Mutants of a minibinder against a Paenibacillus peptidase

The target was a peptidase from Paenibacillus.

Target sequence: MLTLSDLGGSYDAIYSLGHNCLPGVQMTRSGLRLYSGPIDWMGSPHLSGVSRALQERFAHFMELENMSIVGIDPNAGCYLVKDQAYGIVSNHDFPAIHPDTPYALLPYPEFRAKMKRRTERMLHKIGTAERMLFIRTEGSYPELYELQQVLSKMVRGKFNILYVQHGPAAGIEELGWRIPHVCALHIPQVADLFHDNDVYWRQILSGISHR

Starting binder sequence: MNPEEKVELRQARQFKEYLKESPKKNKKIKKILKFFKKVLREKLKEVKEHPEKESEEFRKEIEKLL

A model of the two together, with the target as the first chain:
Amino acid sequence: MLTLSDLGGSYDAIYSLGHNCLPGVQMTRSGLRLYSGPIDWMGSPHLSGVSRALQERFAHFMELENMSIVGIDPNAGCYLVKDQAYGIVSNHDFPAIHPDTPYALLPYPEFRAKMKRRTERMLHKIGTAERMLFIRTEGSYPELYELQQVLSKMVRGKFNILYVQHGPAAGIEELGWRIPHVCALHIPQVADLFHDNDVYWRQILSGISHR
Amino acid sequence: MNPEEKVELRQARQFKEYLKESPKKNKKIKKILKFFKKVLREKLKEVKEHPEKESEEFRKEIEKLL
Repeated sequence: MLTLSDLGGSYDAIYSLGHNCLPGVQMTRSGLRLYSGPIDWMGSPHLSGVSRALQERFAHFMELENMSIVGIDPNAGCYLVKDQAYGIVSNHDFPAIHPDTPYALLPYPEFRAKMKRRTERMLHKIGTAERMLFIRTEGSYPELYELQQVLSKMVRGKFNILYVQHGPAAGIEELGWRIPHVCALHIPQVADLFHDNDVYWRQILSGISHR
Repeated sequence: MNPEEKVELRQARQFKEYLKESPKKNKKIKKILKFFKKVLREKLKEVKEHPEKESEEFRKEIEKLL
């Protein structure tokens, strides 16, 4: 169990683990996103799928035969393309300019090369970094416990998990979850998820630097 | 050729190469390749019917993908 102050200091690698673009956006605003992770621009509603992807070293991630178009993100102007292997959804990679056919996936070879580079970098950091930070929004106590167990078997150095959930909080509240390596926080549910909590994210990330 | 046609052509070439050279003998990949070629043929028909929308150079390059 970690407090917010326990997260402080410098990290050799910092990665978003979802559940959407929010952790990556807040990392950028705090100067902590020096590179993109493999799921930074995606939806990952099921943390167990992310944990399984990590455990399997992303072996089946975004294989073409596992990908299907499941909708459109009107704000991004892109198809929602789901990876059925891990339940992770791309929403910034496949412009919705062609019909919903295999032709809509024309960018796939470039996308796959990008995902391979990002995945290999993260796995390399997992095997070499002295101190890592993983940032996740939304999940459950059992899912965070599972994530912590998977990462404990994989990360060579030290690591922390910053977990943030949204609900009827008045500000930043610690959840008191007794999970090793996890700082679990509760902040207000808001109308504009990407902007209305900026003050709290700035406070949460203020003691953290990327070396 | 305009920039949008250039991007589309590059991506179509890369996608065809990926589908043909996949090391997996996967029924789903084969179905995707078959359907992709069908879409290319339909694209060519549309370009022939509406030559003002896309360049002749683009049409000829798309034909080479079949």

All structures and binding effects described here came from computation, not measurement.

The first mutant, Asn26→Asp, was predicted to bind far more loosely than the starting design. Asn26, in a binder loop, had only grazed target Glu65, and with aspartate there the binder could not be placed reliably. A negative charge beside that glutamate plausibly caused repulsion. The starting design remained the current lead.

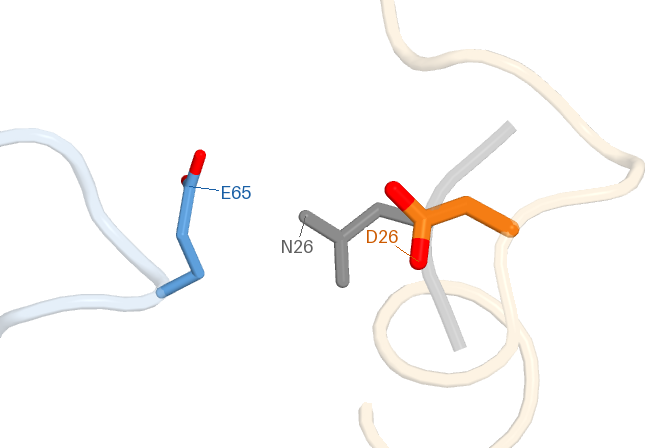
Asn26→Asp near target Glu65, laid onto the earlier pose, with the old side chain gray, the new one orange and the target residue blue. Here and below, any dashes link polar atoms that lie close in one sampled model; the text follows the consensus of the predictions, so the two can differ.

The Phe15→Trp mutant roughly kept its predicted affinity and was not carried forward. Phe15, on the binder's first helix, lay against target Leu64, Leu106, Tyr108 and Pro109. Tryptophan gave up Leu64 but hydrogen-bonded to the Leu106 backbone. Elsewhere, binder Tyr18 and Lys28 gained contacts while binder Glu8 lost target His98 and Tyr103, so gains and losses may have cancelled.

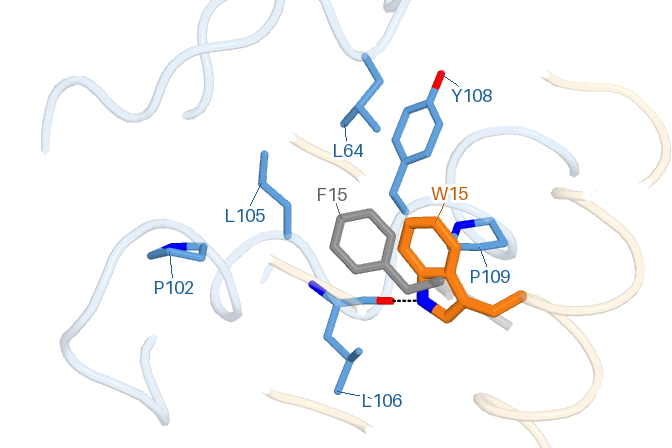
Phe15→Trp with target Leu64, Leu106, Tyr108 and Pro109.

For Phe15→Tyr, computed affinity was greatly diminished versus the current lead, and no dependable binding arrangement emerged. Tyrosine adds only a hydroxyl to the ring, which may have been left without a hydrogen-bond partner in the largely nonpolar patch around target Leu64 and Leu106. Phenylalanine stayed.

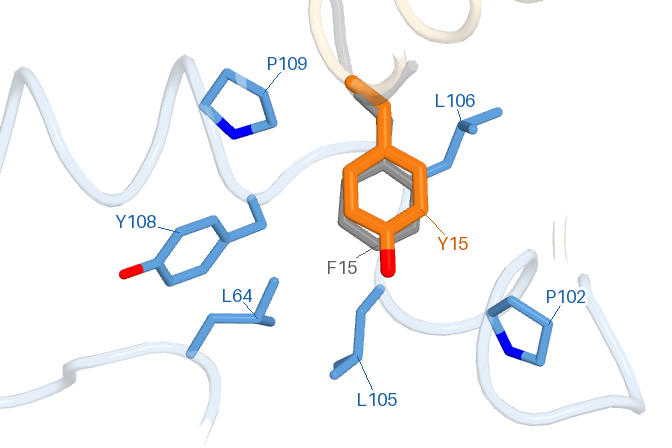
Phe15→Tyr with target Leu64, Leu106, Tyr108 and Pro109.

With Val39→Gln introduced, predicted affinity rose. Valine, on the binder's second helix, had touched only target Tyr103. Glutamine kept that contact, reached target Pro102 and hydrogen-bonded to the backbone of Thr101 and Tyr103. Its longer, amide-tipped side chain apparently satisfied backbone groups that valine could not. This mutant became the current lead.

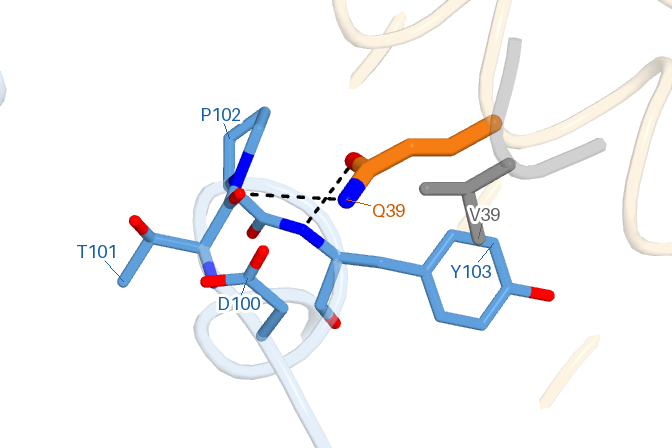
Val39→Gln with target Thr101, Pro102 and Tyr103.

According to the model, Gln11→Met likely weakened binding severely, and it was dropped. Gln11, on the binder's first helix, had rested on target Leu106 and Pro107, whereas the mutant had no trustworthy placement. Those nonpolar neighbors might have been expected to suit methionine, so the contacts did not explain the loss.

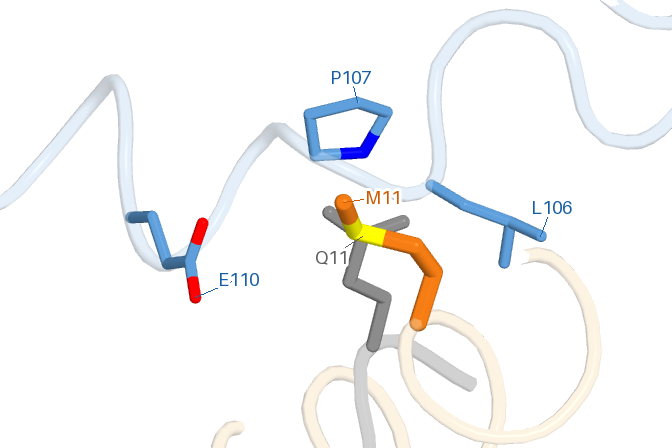
Gln11→Met with target Leu106, Pro107 and Glu110.

Introducing Phe35→Glu gave tighter predicted binding. Both side chains at this second-helix position leaned on target Pro102, and the only other difference was that binder Glu8 left target His98. The contacts offered no clear reason for the gain, though glutamate may have suited a partly exposed site better than an aromatic ring. The current lead now carried Phe35→Glu/Val39→Gln.

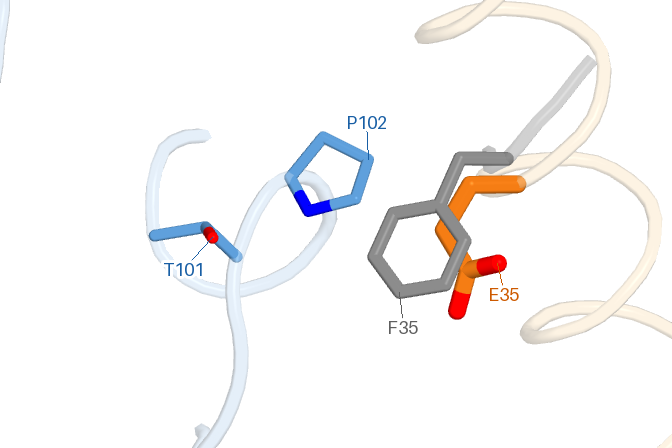
Phe35→Glu with target Thr101 and Pro102.

The Gln11→Met mutant of this new lead lost much of its predicted affinity. This time a complex could be modelled, with methionine against target Leu106 and Pro107 just as glutamine had been, while binder Gln14 slipped off target Glu110. Large losses in both backgrounds suggested that the polar amide supplied something beyond packing. Gln11 was retained.

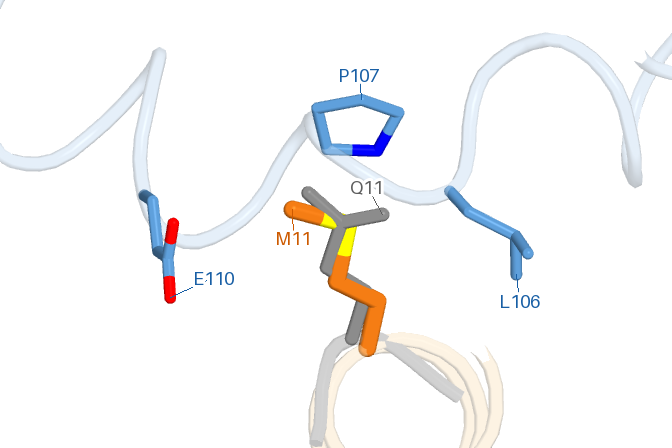
Gln11→Met beside target Leu106, Pro107 and Glu110.

For Glu54→Phe, computed affinity improved over the current lead, and the mutation was kept. Neither residue at this binder loop position made lasting contact with the target, but binder Leu40 regained a contact with target Tyr103 that the starting design had made. The benefit was presumably indirect, perhaps through the way the binder's helices settled together.

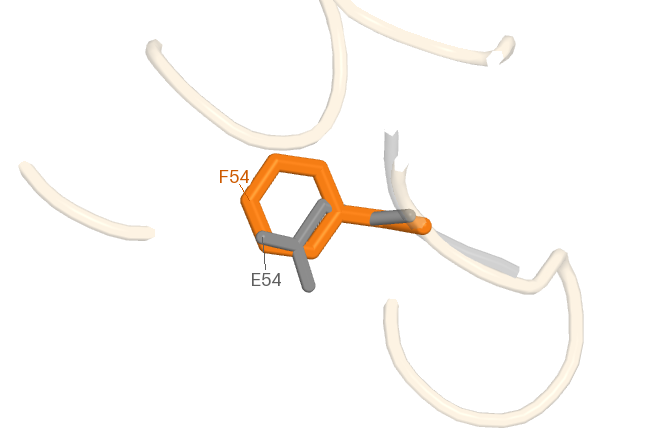
Glu54→Phe, with no target residue close enough to draw.

With Arg59→Lys introduced, predicted affinity held about steady. The position lay on the binder's third helix, where neither side chain engaged the target, and the exchange preserved the positive charge. The current lead kept arginine.

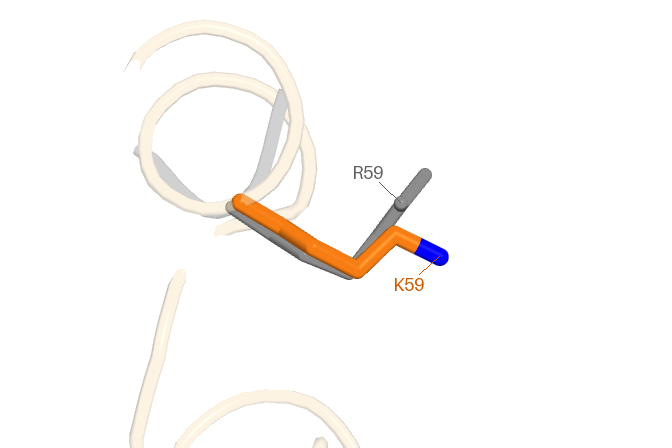
Arg59→Lys, with no target residue nearby.

The model indicated that Phe36→Met likely reduced binding sharply. Phe36, on the binder's second helix, had nestled against target Pro102, Tyr103 and Leu106, and the mutant could not be positioned with confidence. Methionine is hydrophobic but flexible, and probably could not replace the ring's broad, flat surface. It was not adopted.

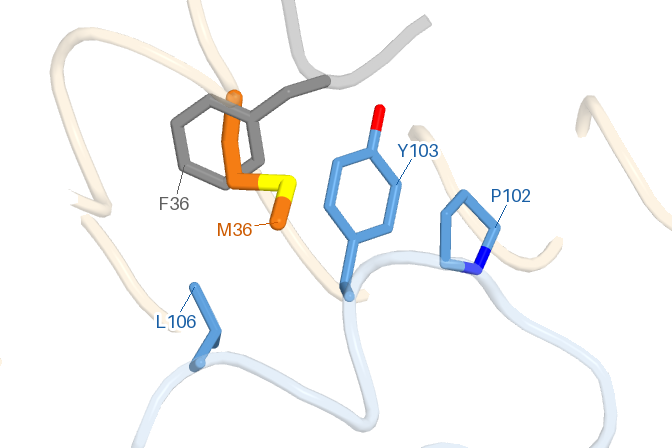
Phe36→Met with target Pro102, Tyr103 and Leu106.

Introducing Phe36→His led to far looser predicted binding, with no reliable complex. Histidine preserved a flat ring, but a smaller and more polar one, facing target Pro102, Tyr103 and Leu106. Together with the methionine result, this suggested that the site needed both aromatic shape and hydrophobicity. The binder kept Phe36.

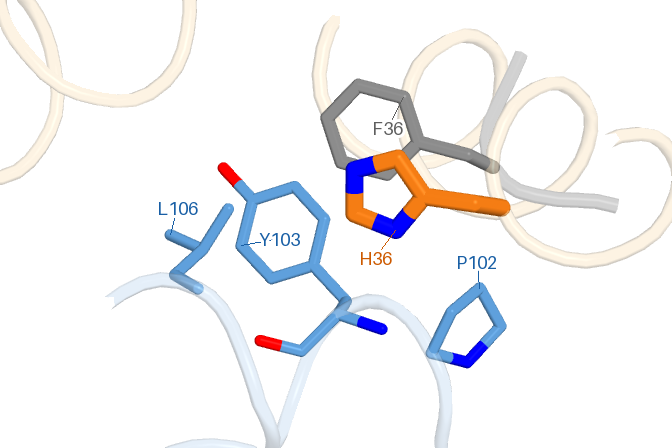
Phe36→His laid onto the earlier pose, with target Pro102, Tyr103 and Leu106.

The Phe15→Asp mutant lost a great deal of predicted affinity and was set aside. In the current lead, Phe15 spanned target Leu64, Pro102, Leu106, Tyr108 and Pro109, while aspartate left no convincing bound arrangement. A short, charged side chain would both remove that packing and be costly to bury among nonpolar groups.

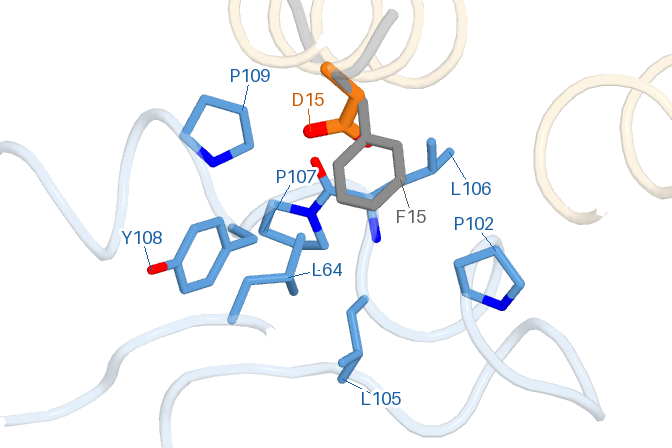
Phe15→Asp laid onto the earlier pose, with target Leu64, Pro102, Leu106, Tyr108 and Pro109.

For Pro23→Gly, computed affinity improved on the current lead. Neither residue, at the end of the binder's first helix, held a contact with the target. Nearby, however, binder Asn26 gained a hydrogen bond to target Glu65, and binder Ile29 settled onto target Leu64 as binder Tyr18 left it. Replacing rigid proline with flexible glycine may have let the adjoining loop sit more favorably. The mutation was carried forward.

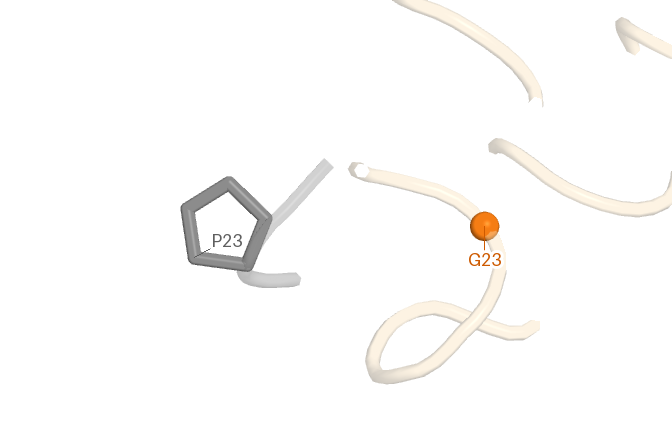
Pro23→Gly, with the old binder laid onto the new pose and no target residue close enough to draw.

With Gln14→Met introduced, modelled affinity stayed about level. On the binder's first helix, methionine lay against target Pro109 and Glu110 as glutamine had. The amide therefore seemed dispensable here, unlike at binder position 11. The current lead was unchanged.

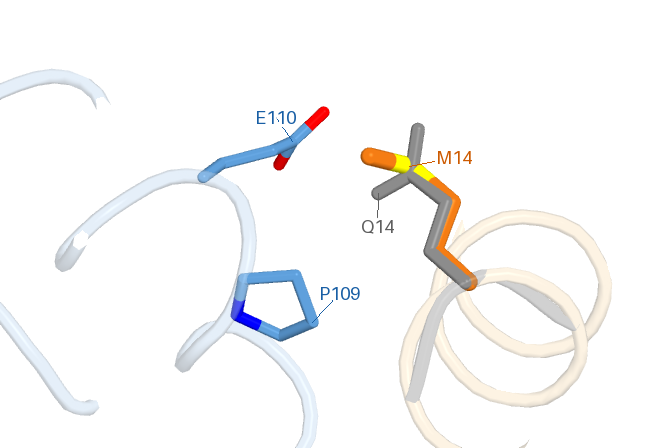
Gln14→Met with target Pro109 and Glu110.

By the model's account, Glu8→Gln likely made binding much weaker. Glu8, on the binder's first helix, had pressed against target Tyr103 and hydrogen-bonded to it, whereas glutamine only brushed target His98, Tyr103 and Leu106. The charged carboxylate was probably the better hydrogen-bond acceptor. New contacts from binder Phe15 to target Leu105 and binder Lys43 to target Tyr103 did not compensate, and Glu8 stayed.

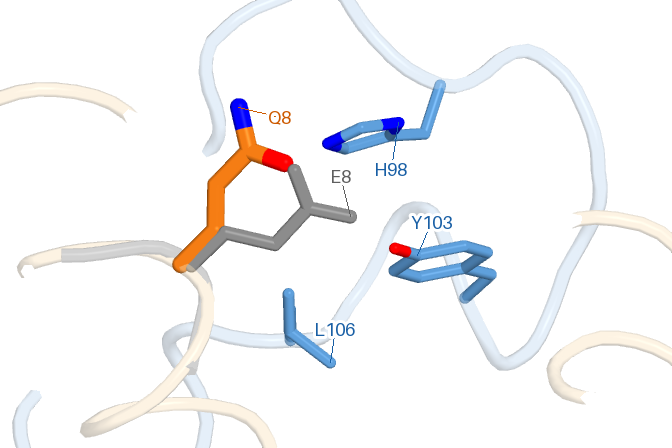
Glu8→Gln with target His98, Tyr103 and Leu106.

Introducing Gln14→Arg left predicted binding about the same. Arginine preserved the packing against target Pro109 and Glu110 and added a salt bridge to Glu110. That ion pair may have been worth little because it competed with water, or because binder Arg10 already paired with the same glutamate. The mutation was not taken up.

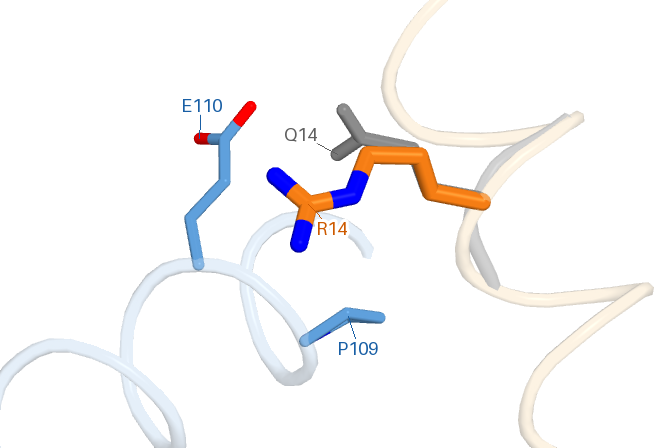
Gln14→Arg with target Pro109 and Glu110.

The Ser22→Lys mutant essentially kept its predicted affinity. Neither side chain, late in the binder's first helix, stayed in touch with the target. Binder Tyr18 lost its contact with target Arg112 at no evident cost. The current lead retained serine.

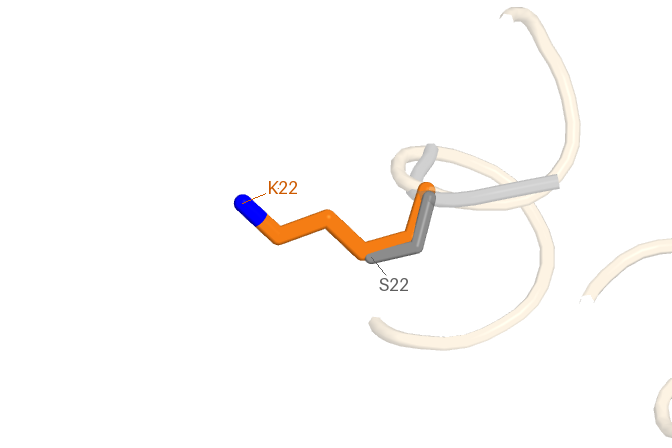
Ser22→Lys, with no target residue nearby.

For Glu42→Lys, computed affinity remained close to that of the current lead. Glutamate, on the binder's second helix, had made no persistent target contact. Lysine only skimmed target Asp100, and binder Gln39 lost its packing against target Pro102. The opposite charges probably met too loosely to help, and the mutation was left out.

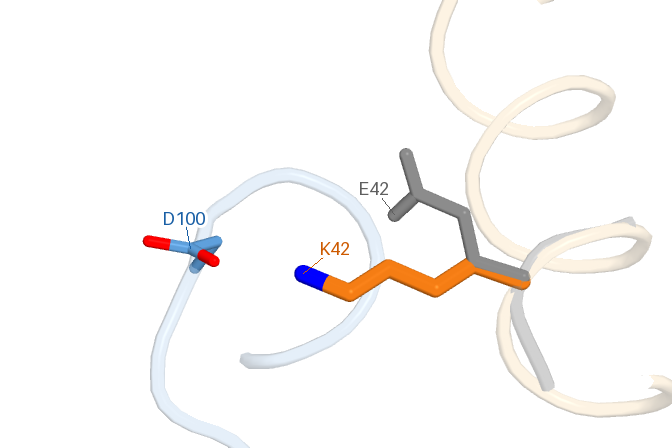
Glu42→Lys with target Asp100.

The best design in the series carried Pro23→Gly/Phe35→Glu/Val39→Gln/Glu54→Phe. It was predicted to bind far better than the starting design, with a confidently modelled interface.

Final binder sequence: MNPEEKVELRQARQFKEYLKESGKKNKKIKKILKEFKKQLREKLKEVKEHPEKFSEEFRKEIEKLL

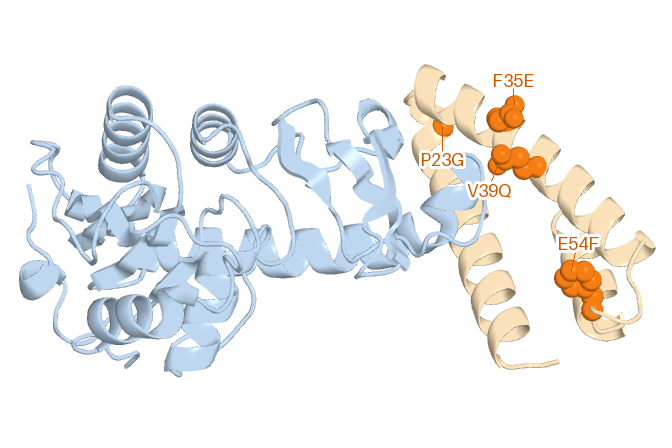
The final complex, with the target pale blue, the binder pale orange and the side chains that differ from the start as orange spheres.

Overall, the predictions favored phenylalanine at binder positions 15 and 36, covering the largely nonpolar surface formed by target Leu64, Pro102, Tyr103, Leu106, Tyr108 and Pro109. Tryptophan was tolerated at 15. Binder Tyr18, Ile29, Ile32 and Leu40 added packing and Arg10 a salt bridge, though none of these was varied. Around that core, the predictions preferred particular polar residues on the binder: Glu8 to bond with target Tyr103, Gln39 to reach the target backbone, neutral Asn26 beside target Glu65, Gln11 against target Leu106 and Pro107, and Glu35 against target Pro102. Binder Gly23 and Phe54 seemed to help indirectly, while the mutations tried at 14, 22, 42 and 59 made little difference.

The changes to avoid, as predicted, were tyrosine or aspartate at binder position 15, methionine or histidine at 36, methionine at 11, a neutral amide in place of the carboxylate at 8, and aspartate at 26 next to the target's glutamate.